The target is a DUF3343 domain-containing protein from Eubacteriales.

Target sequence: MRTCIYYTMAFKSTHYAVAAEKYLSGIINVSVMPTLRSISASCGISLRIEEEDLEKLKDALKMRPDIAENSSLYKADGENVSPIEYN

Starting binder: NEEEEEEEEEEEEEGLSEEELERIREEWRLIGILISRQIKKMRARGIDVSQFRWLVELIKAGKPYSPEFASLYELFEEKIANQ

Here is the predicted structure of the unmutated complex.
């Protein structure tokens, strides 16, 4: 059985999702996904980030506080979704 | 008089202001950008994306809530998850 842990990044608006995808695509693997129903967000599209890229994601967002302040990060583990704080 | 009440049947889909409709259109335009970028990444990795081009066309045609879009988007999501 494959239990896949991943991270999903939700946004206050789709403008921030577009900016984040452009910025992060040069640094880590990101892909689009629908915002999980358990996440309260204004934008219905989110970015999927693989578990192995979490540290790179956090480092990259330190250089873009405009994106970081307008987004939220969650750990997805099967049906379990929990918020992750990031700097 | 009593011929006036027929208007109510025309209101069933209307509940959005012009401003809300404009926001929804812009929202789907931006989502279309994200879908297009994702399709390009998948093509660069050798994934067959020919059917997913229709996602962007359906958005442009004003049909992102159509059953056709929903079905294609599910396939799109599955392909992304399996790459």
């Amino acid at each position: 059985m494959r239990t896949c842990i991943y991270y999903t990044m939700a946004f206050k608006s789709t403008h921030y999702a577009v900016a984040a995808e452009k910025y992060l695509s040069g640094i880590i693997n990101v892909s689009v996904m629908p915002t999980l129903r358990s996440i309260s967000a204004s934008c219905g599209i989110s970015l999927r980030i693989e578990e192995e890229d979490l540290e790179k994601l956090k480092d990259a967002l330190k250089m873009r506080p405009d994106i970081a302040e307008n987004s939220s990060l969650y750990k997805a583990d099967g049906e379990n979704v929990s918020p992750i704080e990031y700097n | 008089n009593e011929e006036e009440e027929e208007e109510e049947e025309e209101e069933e889909e209307e509940g959005l202001s012009e401003e809300e409709l404009e926001r929804i259109r812009e929202e789907w335009r931006l989502i279309g950008i994200l879908i297009s970028r994702q399709i390009k990444k998948m093509r660069a990795r050798g994934i067959d994306v020919s059917q997913f081009r229709w996602l962007v066309e359906l958005i442009k045609a004003g049909k992102p809530y159509s059953p056709e879009f929903a079905s294609l988007y599910e396939l799109f999501e599955e392909k992304i998850a399996n790459q």

All structures and outcomes here come from computational predictions of the binding interface, and none were measured.

## Step 1: E26->N, I33->M, Q38->F

All three mutations were in the binder's helix 1. E26 and I33 only grazed the target's H15 and V18, respectively, while Q38 lay against target strand residues S31 and V32 and hydrogen-bonded to the V32 backbone.

The model rated this variant far less likely to bind than the starting design, which remained the template. It found no reliable pose. Phenylalanine cannot make glutamine's hydrogen bond, so position 38 was the main suspect, though it was not tested alone.

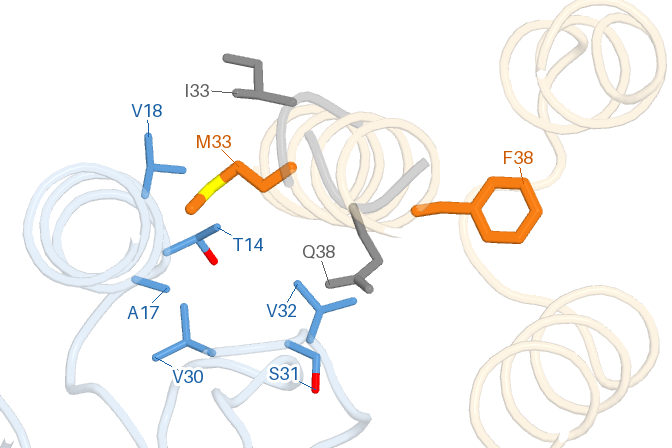
Q38->F and I33->M overlaid near the target's V18, S31 and V32, with old side chains gray, new ones orange and target residues blue. Dashes in these pictures mark polar contacts in a single prediction; the text follows the consensus of the predictions, so the two can differ.

## Step 2: I31->A, S71->R

I31, in helix 1, rested on the target's I45. S71, in helix 3, had no consistent contact.

Predicted binding became far less likely. A31 still reached I45 and R71 stayed clear of the target. Binder E27 gained a hydrogen bond to the target's T14 backbone, but binder R37 and K41 lost theirs to the target's V18 backbone and S25. Alanine covers less hydrophobic surface than isoleucine, which may have loosened the helix.

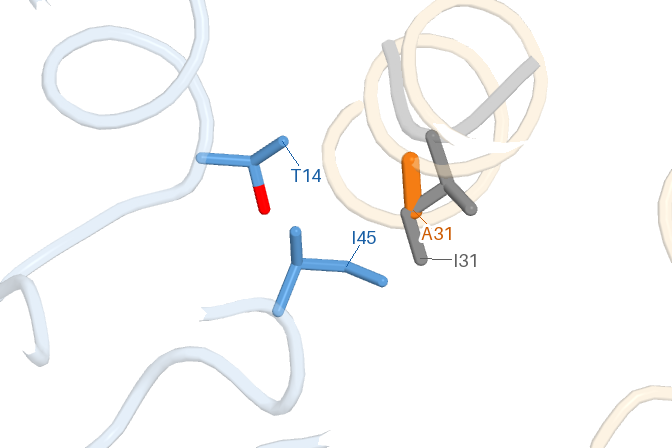
I31->A beside the target's T14 and I45.

## Step 3: E27->T, R37->G, Q83->H

In helix 1, E27 hydrogen-bonded to the target's T14. R37 formed a salt bridge with target E21, leaned on E21 and K22, and hydrogen-bonded to the V18 backbone. The terminal Q83 brushed target S31.

This combination was much less likely to bind, by the model, and had no dependable placement. Glycine removes the whole arginine side chain and tends to destabilize helices, making R37->G a plausible cause.

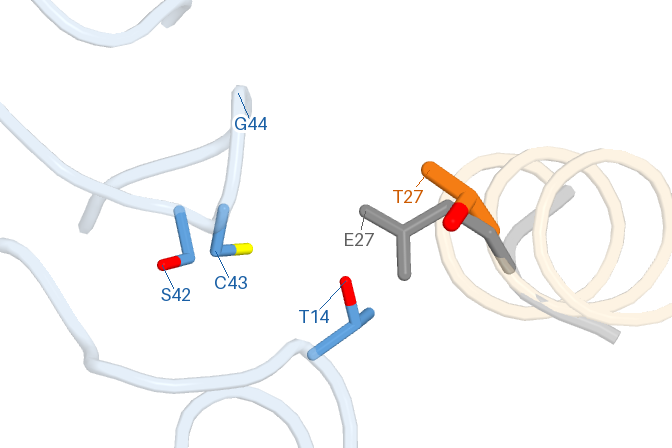
E27->T overlaid near the target's T14, S42, C43 and G44.

## Step 4: R37->E, Y73->F, I80->V

Binder R37, the partner of the target's E21, was mutated along with two helix 3 residues. Y73 just reached target I45, and I80 sat against target V32.

The predicted chance of binding fell sharply, with no convincing pose. A glutamate at 37 would face the target's E21 with the same charge, probably replacing attraction with repulsion. The two helix 3 mutations may have contributed.

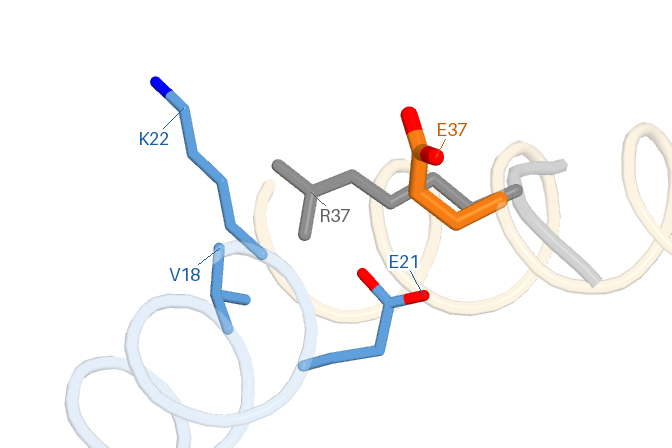
R37->E with the target's V18, E21 and K22.

## Step 5: L34->H, R37->F, E77->M

L34 sat mid-interface, among the target's A17, V18, E21, V32 and I45. Binder R37 held the salt bridge to E21, and E77 in helix 3 lay on target P34.

The model judged the variant far less likely to bind and could not place it with confidence. A polar histidine in a largely hydrophobic site and an uncharged ring beside the target's E21 both looked like poor matches, but their effects could not be separated.

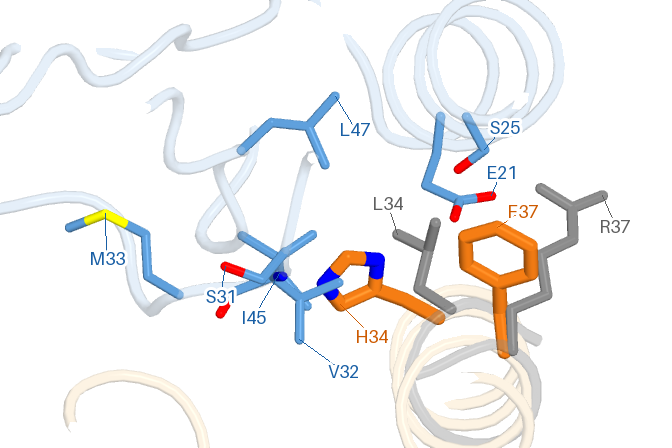
L34->H and R37->F overlaid near the target's E21, S25, V32 and I45.

## Step 6: E5->A, L75->E, E78->A

E5 belonged to the binder's acidic N-terminal loop, and L75 and E78 to helix 3. None had a lasting contact with the target.

By the model, this design was more likely to bind, and it became the template with all three mutations. The new residues also stayed off the target, so contacts did not explain the gain. An indirect effect on the binder's fold or charge was possible.

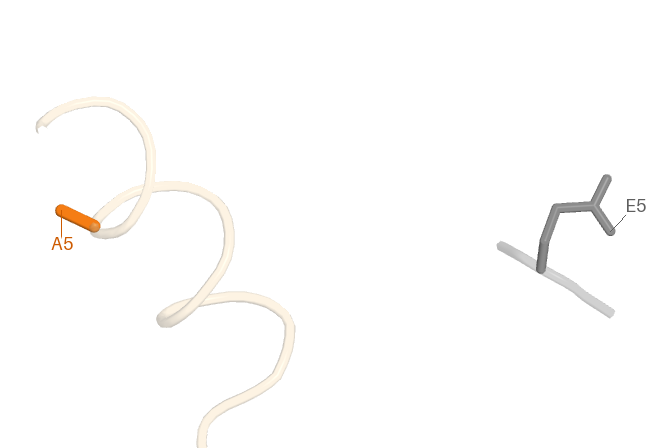
E5->A, with no target residue close enough to draw.

## Step 7: V49->T, P67->R, Y73->Q

The binder's V49, in a loop, and P67, in helix 3, were away from the interface. Y73 lightly touched the target's I45.

Binding was predicted to be much less likely. None of the new residues held a target contact, although binder I80 settled against target V32. These small differences hardly accounted for the drop, and the mutations may instead have disturbed the binder's own packing.

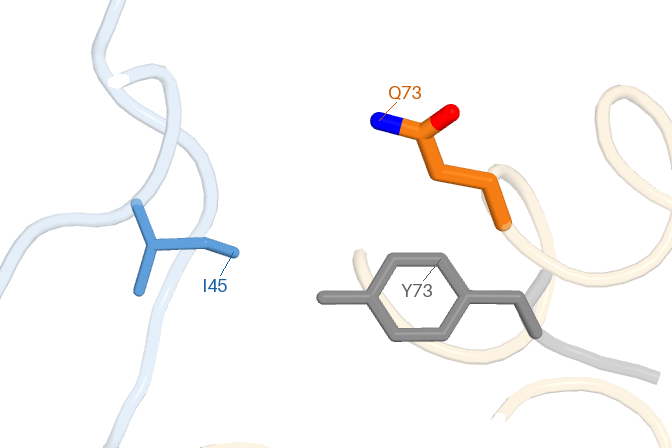
Y73->Q near the target's I45.

## Step 8: I31->M, Q38->S

Both positions faced the target from helix 1, with I31 on its I45 and Q38 against its S31 and V32, bonded to the V32 backbone.

The pair left the binder far less likely to bind in the model, and no trustworthy pose emerged. Serine can hydrogen-bond but was probably too short to span the gap. Methionine kept position 31 hydrophobic, though with a more flexible shape that may have fitted less well.

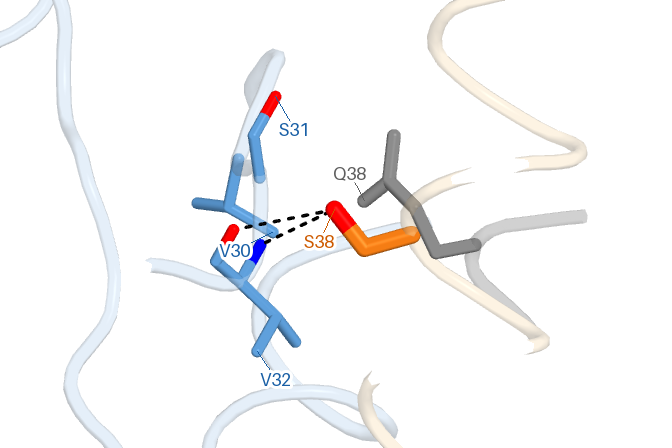
Q38->S facing the target's V30, S31 and V32.

## Step 9: Q38->K, A81->V, N82->Q

Q38 linked helix 1 to the target's V32 backbone. A81 and N82, at the end of helix 3, made no regular contact.

The model put this variant well below the template, as far less likely to bind, and left its pose uncertain. Lysine has the reach but can only donate hydrogen bonds, whereas glutamine's neutral amide can also accept them. That may matter along a strand, although every Q38 replacement came with other mutations.

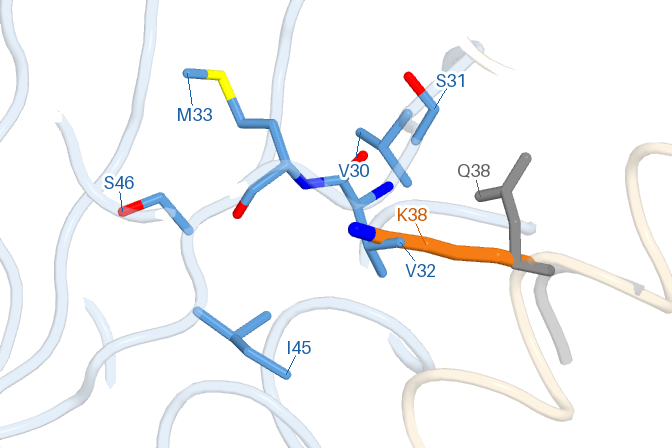
Q38->K overlaid near the target's V30, S31, V32 and M33.

## Step 10: L30->S, L34->I, A81->V

L30 covered the target's T14, H15 and V18. One helical turn along, L34 met its A17, V18, E21 and I45. A81 was off the interface.

The computed likelihood of binding dropped steeply, and no firm pose was found. Serine would leave much of the target's V18 patch uncovered. Isoleucine is the same size as leucine but branches nearer the backbone, so it may have suited this site less well.

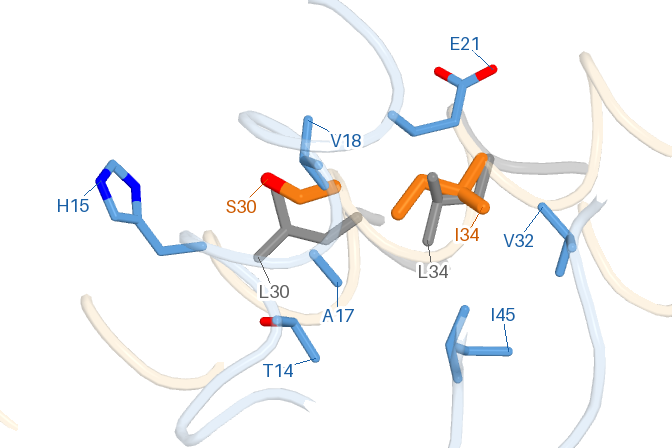
L34->I and L30->S against the target's T14, H15, A17, V18 and I45.

## Step 11: L30->N, L34->W, R37->H

The binder's L30, L34 and R37 all converged on the target's V18, with R37 also pairing with target E21.

The model found the variant about as likely to bind as the template, which was kept. The pose was different, however: N30 and H37 had no steady partners, and W34 lay against the target's R48. Tryptophan can stack on arginine, which may have supported this arrangement. The tie therefore did not show that the original site tolerated these residues.

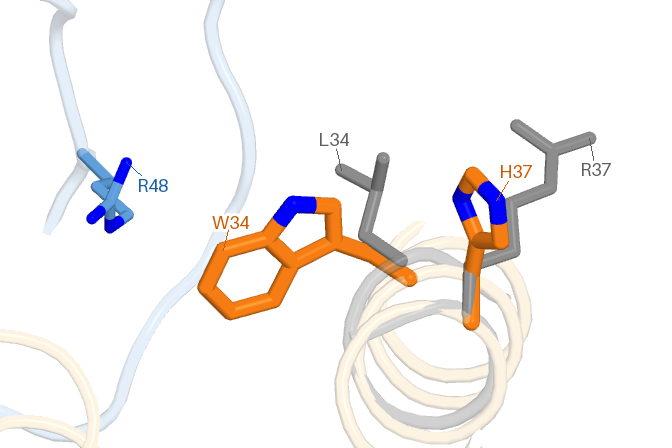
L34->W and R37->H in an overlay, with the target's R48.

## Step 12: S36->E, E74->L

Neither S36 in helix 1 nor E74 in helix 3 had a stable contact with the target.

This variant was more likely to bind, by the model, and both mutations entered the template. E36 stayed off the target, while L74 grazed the target's R37. The pose shifted, bringing binder Y73 onto target P34 and into a hydrogen bond with the G44 backbone. Binder E27 traded its hydrogen bond to target T14 for packing, L34 left target I45, and binder R37 lost its bond to the target's V18 backbone. Closer engagement of helix 3 may have outweighed those losses.

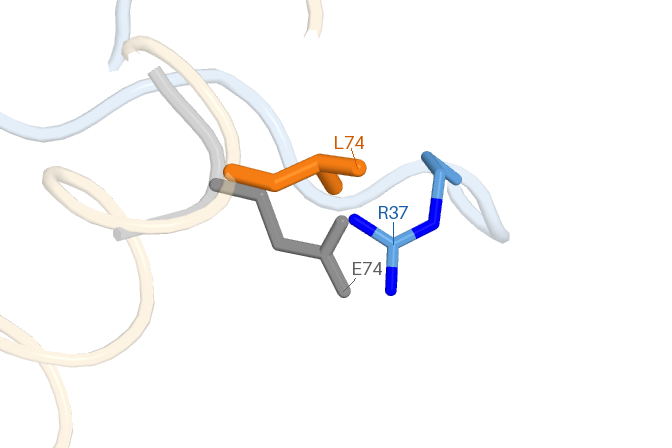
E74->L in an overlay, near the target's R37.

## Step 13: E57->R, Y73->Q, N82->Q

Y73 now rested on the target's P34 and hydrogen-bonded to its G44 backbone. E57 in helix 2 and N82 had no persistent contact.

The prediction was for much less likely binding. Q73 still touched P34 and bonded to its backbone, while R57 and Q82 remained clear. As the pose moved, binder I31, L34 and I35 picked up target G44, I45 and M33, respectively, but L30 lost target V18 and L34 lost target A17 and E21. Slipping off the target helix probably cost more than the new contacts returned.

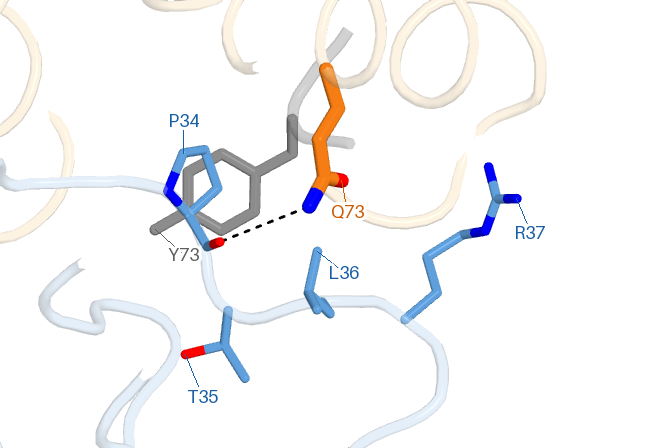
Y73->Q in an overlay, beside the target's P34, T35 and L36.

## Step 14: R37->K, Q38->S, E77->S

In this template, binder R37 kept its salt bridge to target E21, Q38 held target S31 and V32, and E77 lay against target P34 and L36.

Modelled binding became far less likely, with no well-defined pose. Both serines shortened side chains that had reached the target, plausibly weakening helices 1 and 3 together. Lysine preserved the charge at 37, and whether it would do on its own remained open.

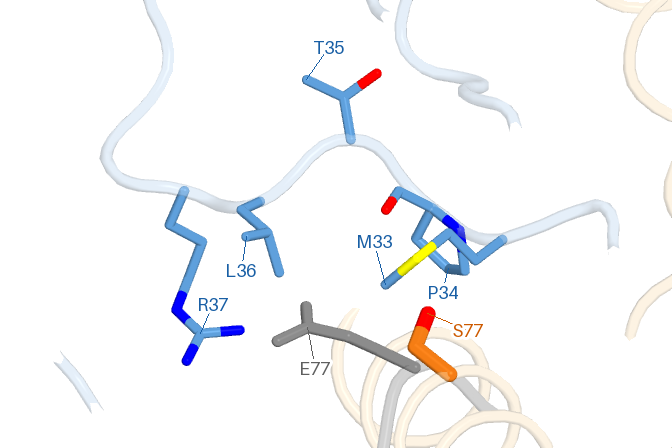
E77->S overlaid near the target's M33, P34 and L36.

## Step 15: E26->Q, N82->Q

E26 in helix 1 and N82 in helix 3 both lacked a steady target partner.

The model considered the result much less likely to bind. Q26 skimmed the target's H15, and Q82 stayed clear. Binder E27 gained a hydrogen bond to target T14, L34 regained target I45, and K41 formed a salt bridge with target E21, while the backbone of binder A81 lost a hydrogen bond to target R48. These contacts offered no clear explanation for so large a fall.

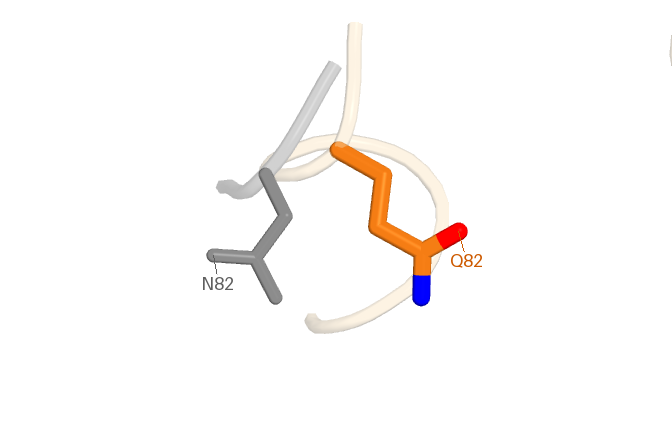
N82->Q in an overlay, with no target residue close enough to draw.

## Step 16: L30->F, L74->S, F76->M

L30 lay over the target's T14, H15 and V18. In helix 3, L74 had a glancing contact with the target's R37, and F76 pressed on its P34.

The variant came out far less likely to bind, and the model could not settle on a pose. Phenylalanine may have been too bulky against the target helix, while the other two mutations reduced hydrophobic bulk on helix 3.

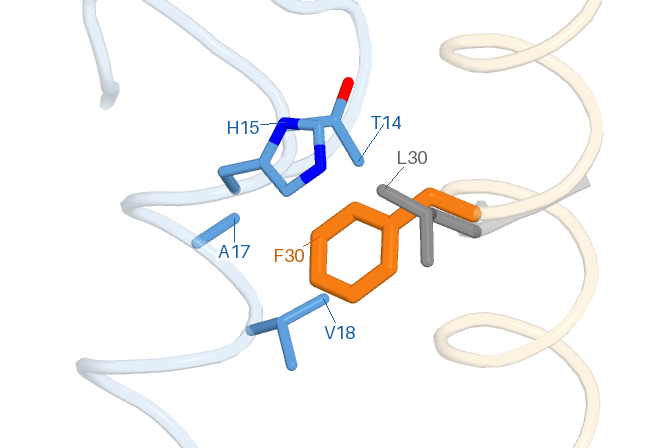
L30->F overlaid on the target's T14, H15, A17 and V18.

## Step 17: E27->Q, E77->F, N82->Q

E27 leaned on the target's T14, E77 lay against its P34 and L36, and N82 was off the interface.

By the model, the design was more likely to bind, and all three mutations were carried forward. F77 spread across the target's V32, M33, P34 and I45, Q27 grazed its T14 and S42, and Q82 had no steady contact. With a shift in pose, binder L34 exchanged target V32 for I45, and binder R37 recovered its packing on target E21 and its bond to the V18 backbone. Binder Y73 let go of target P34 and G44.

An aromatic ring suits that hydrophobic patch better than a carboxylate, so F77 was the likeliest contributor, though it was not isolated.

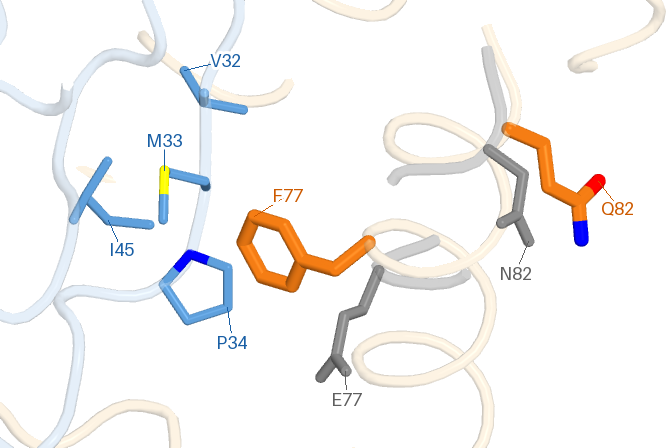
E77->F and N82->Q in an overlay, with the target's V32, M33, P34 and I45.

## Step 18: E7->A, E9->D

Both glutamates were in the binder's N-terminal loop, without sustained target contacts.

The predicted likelihood of binding was essentially unchanged, and the template stayed. A7 and D9 also remained off the interface, consistent with these positions contributing little.

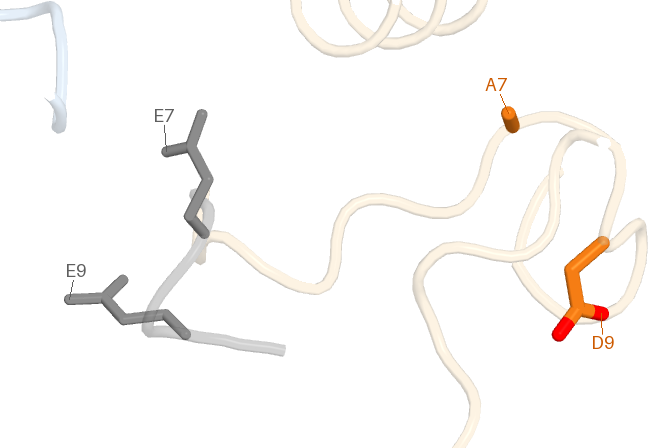
E7->A and E9->D in an overlay, with no target residue close enough to draw.

## The overall design

The best design came from step 17 and carried E5->A, E27->Q, S36->E, E74->L, L75->E, E77->F, E78->A and N82->Q. It had a confidently predicted interface and, by the model, was far more likely to bind than the start.

Final binder: NEEEAEEEEEEEEEGLSEEELERIREQWRLIGILIERQIKKMRARGIDVSQFRWLVELIKAGKPYSPEFASLYLEFFAKIAQQ

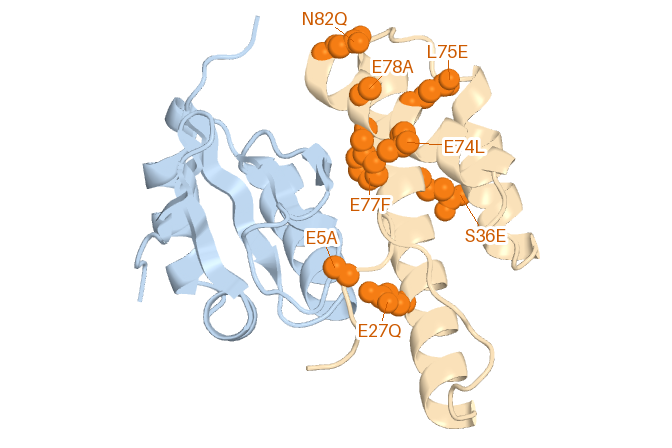
The whole final complex, with the target pale blue, the binder pale orange and side chains that differ from the start as orange spheres.

## What this target wants

The predictions favor a binder helix with a hydrophobic stretch followed by long polar side chains. Leucines at 30 and 34 cover the target helix around V18, and isoleucine at 31 meets the target's I45. Arginine at 37 and lysine at 41 pair with the target's E21, with K41 also bonding to its S25 and V30 backbone. Glutamine at 38 bonds to the target's V32 backbone. From helix 3, an aromatic residue at 77 appears well suited to the target's V32, M33, P34 and I45.

In this pose, the predictions argue against shrinking or reshaping the hydrophobic side chains at 30, 31 and 34, removing or reversing the charge at 37, and replacing the glutamine at 38. Those warnings rest on combined mutations, so they are inferences about each position. Residues off the interface also deserve care, since mutations there moved the predictions in both directions.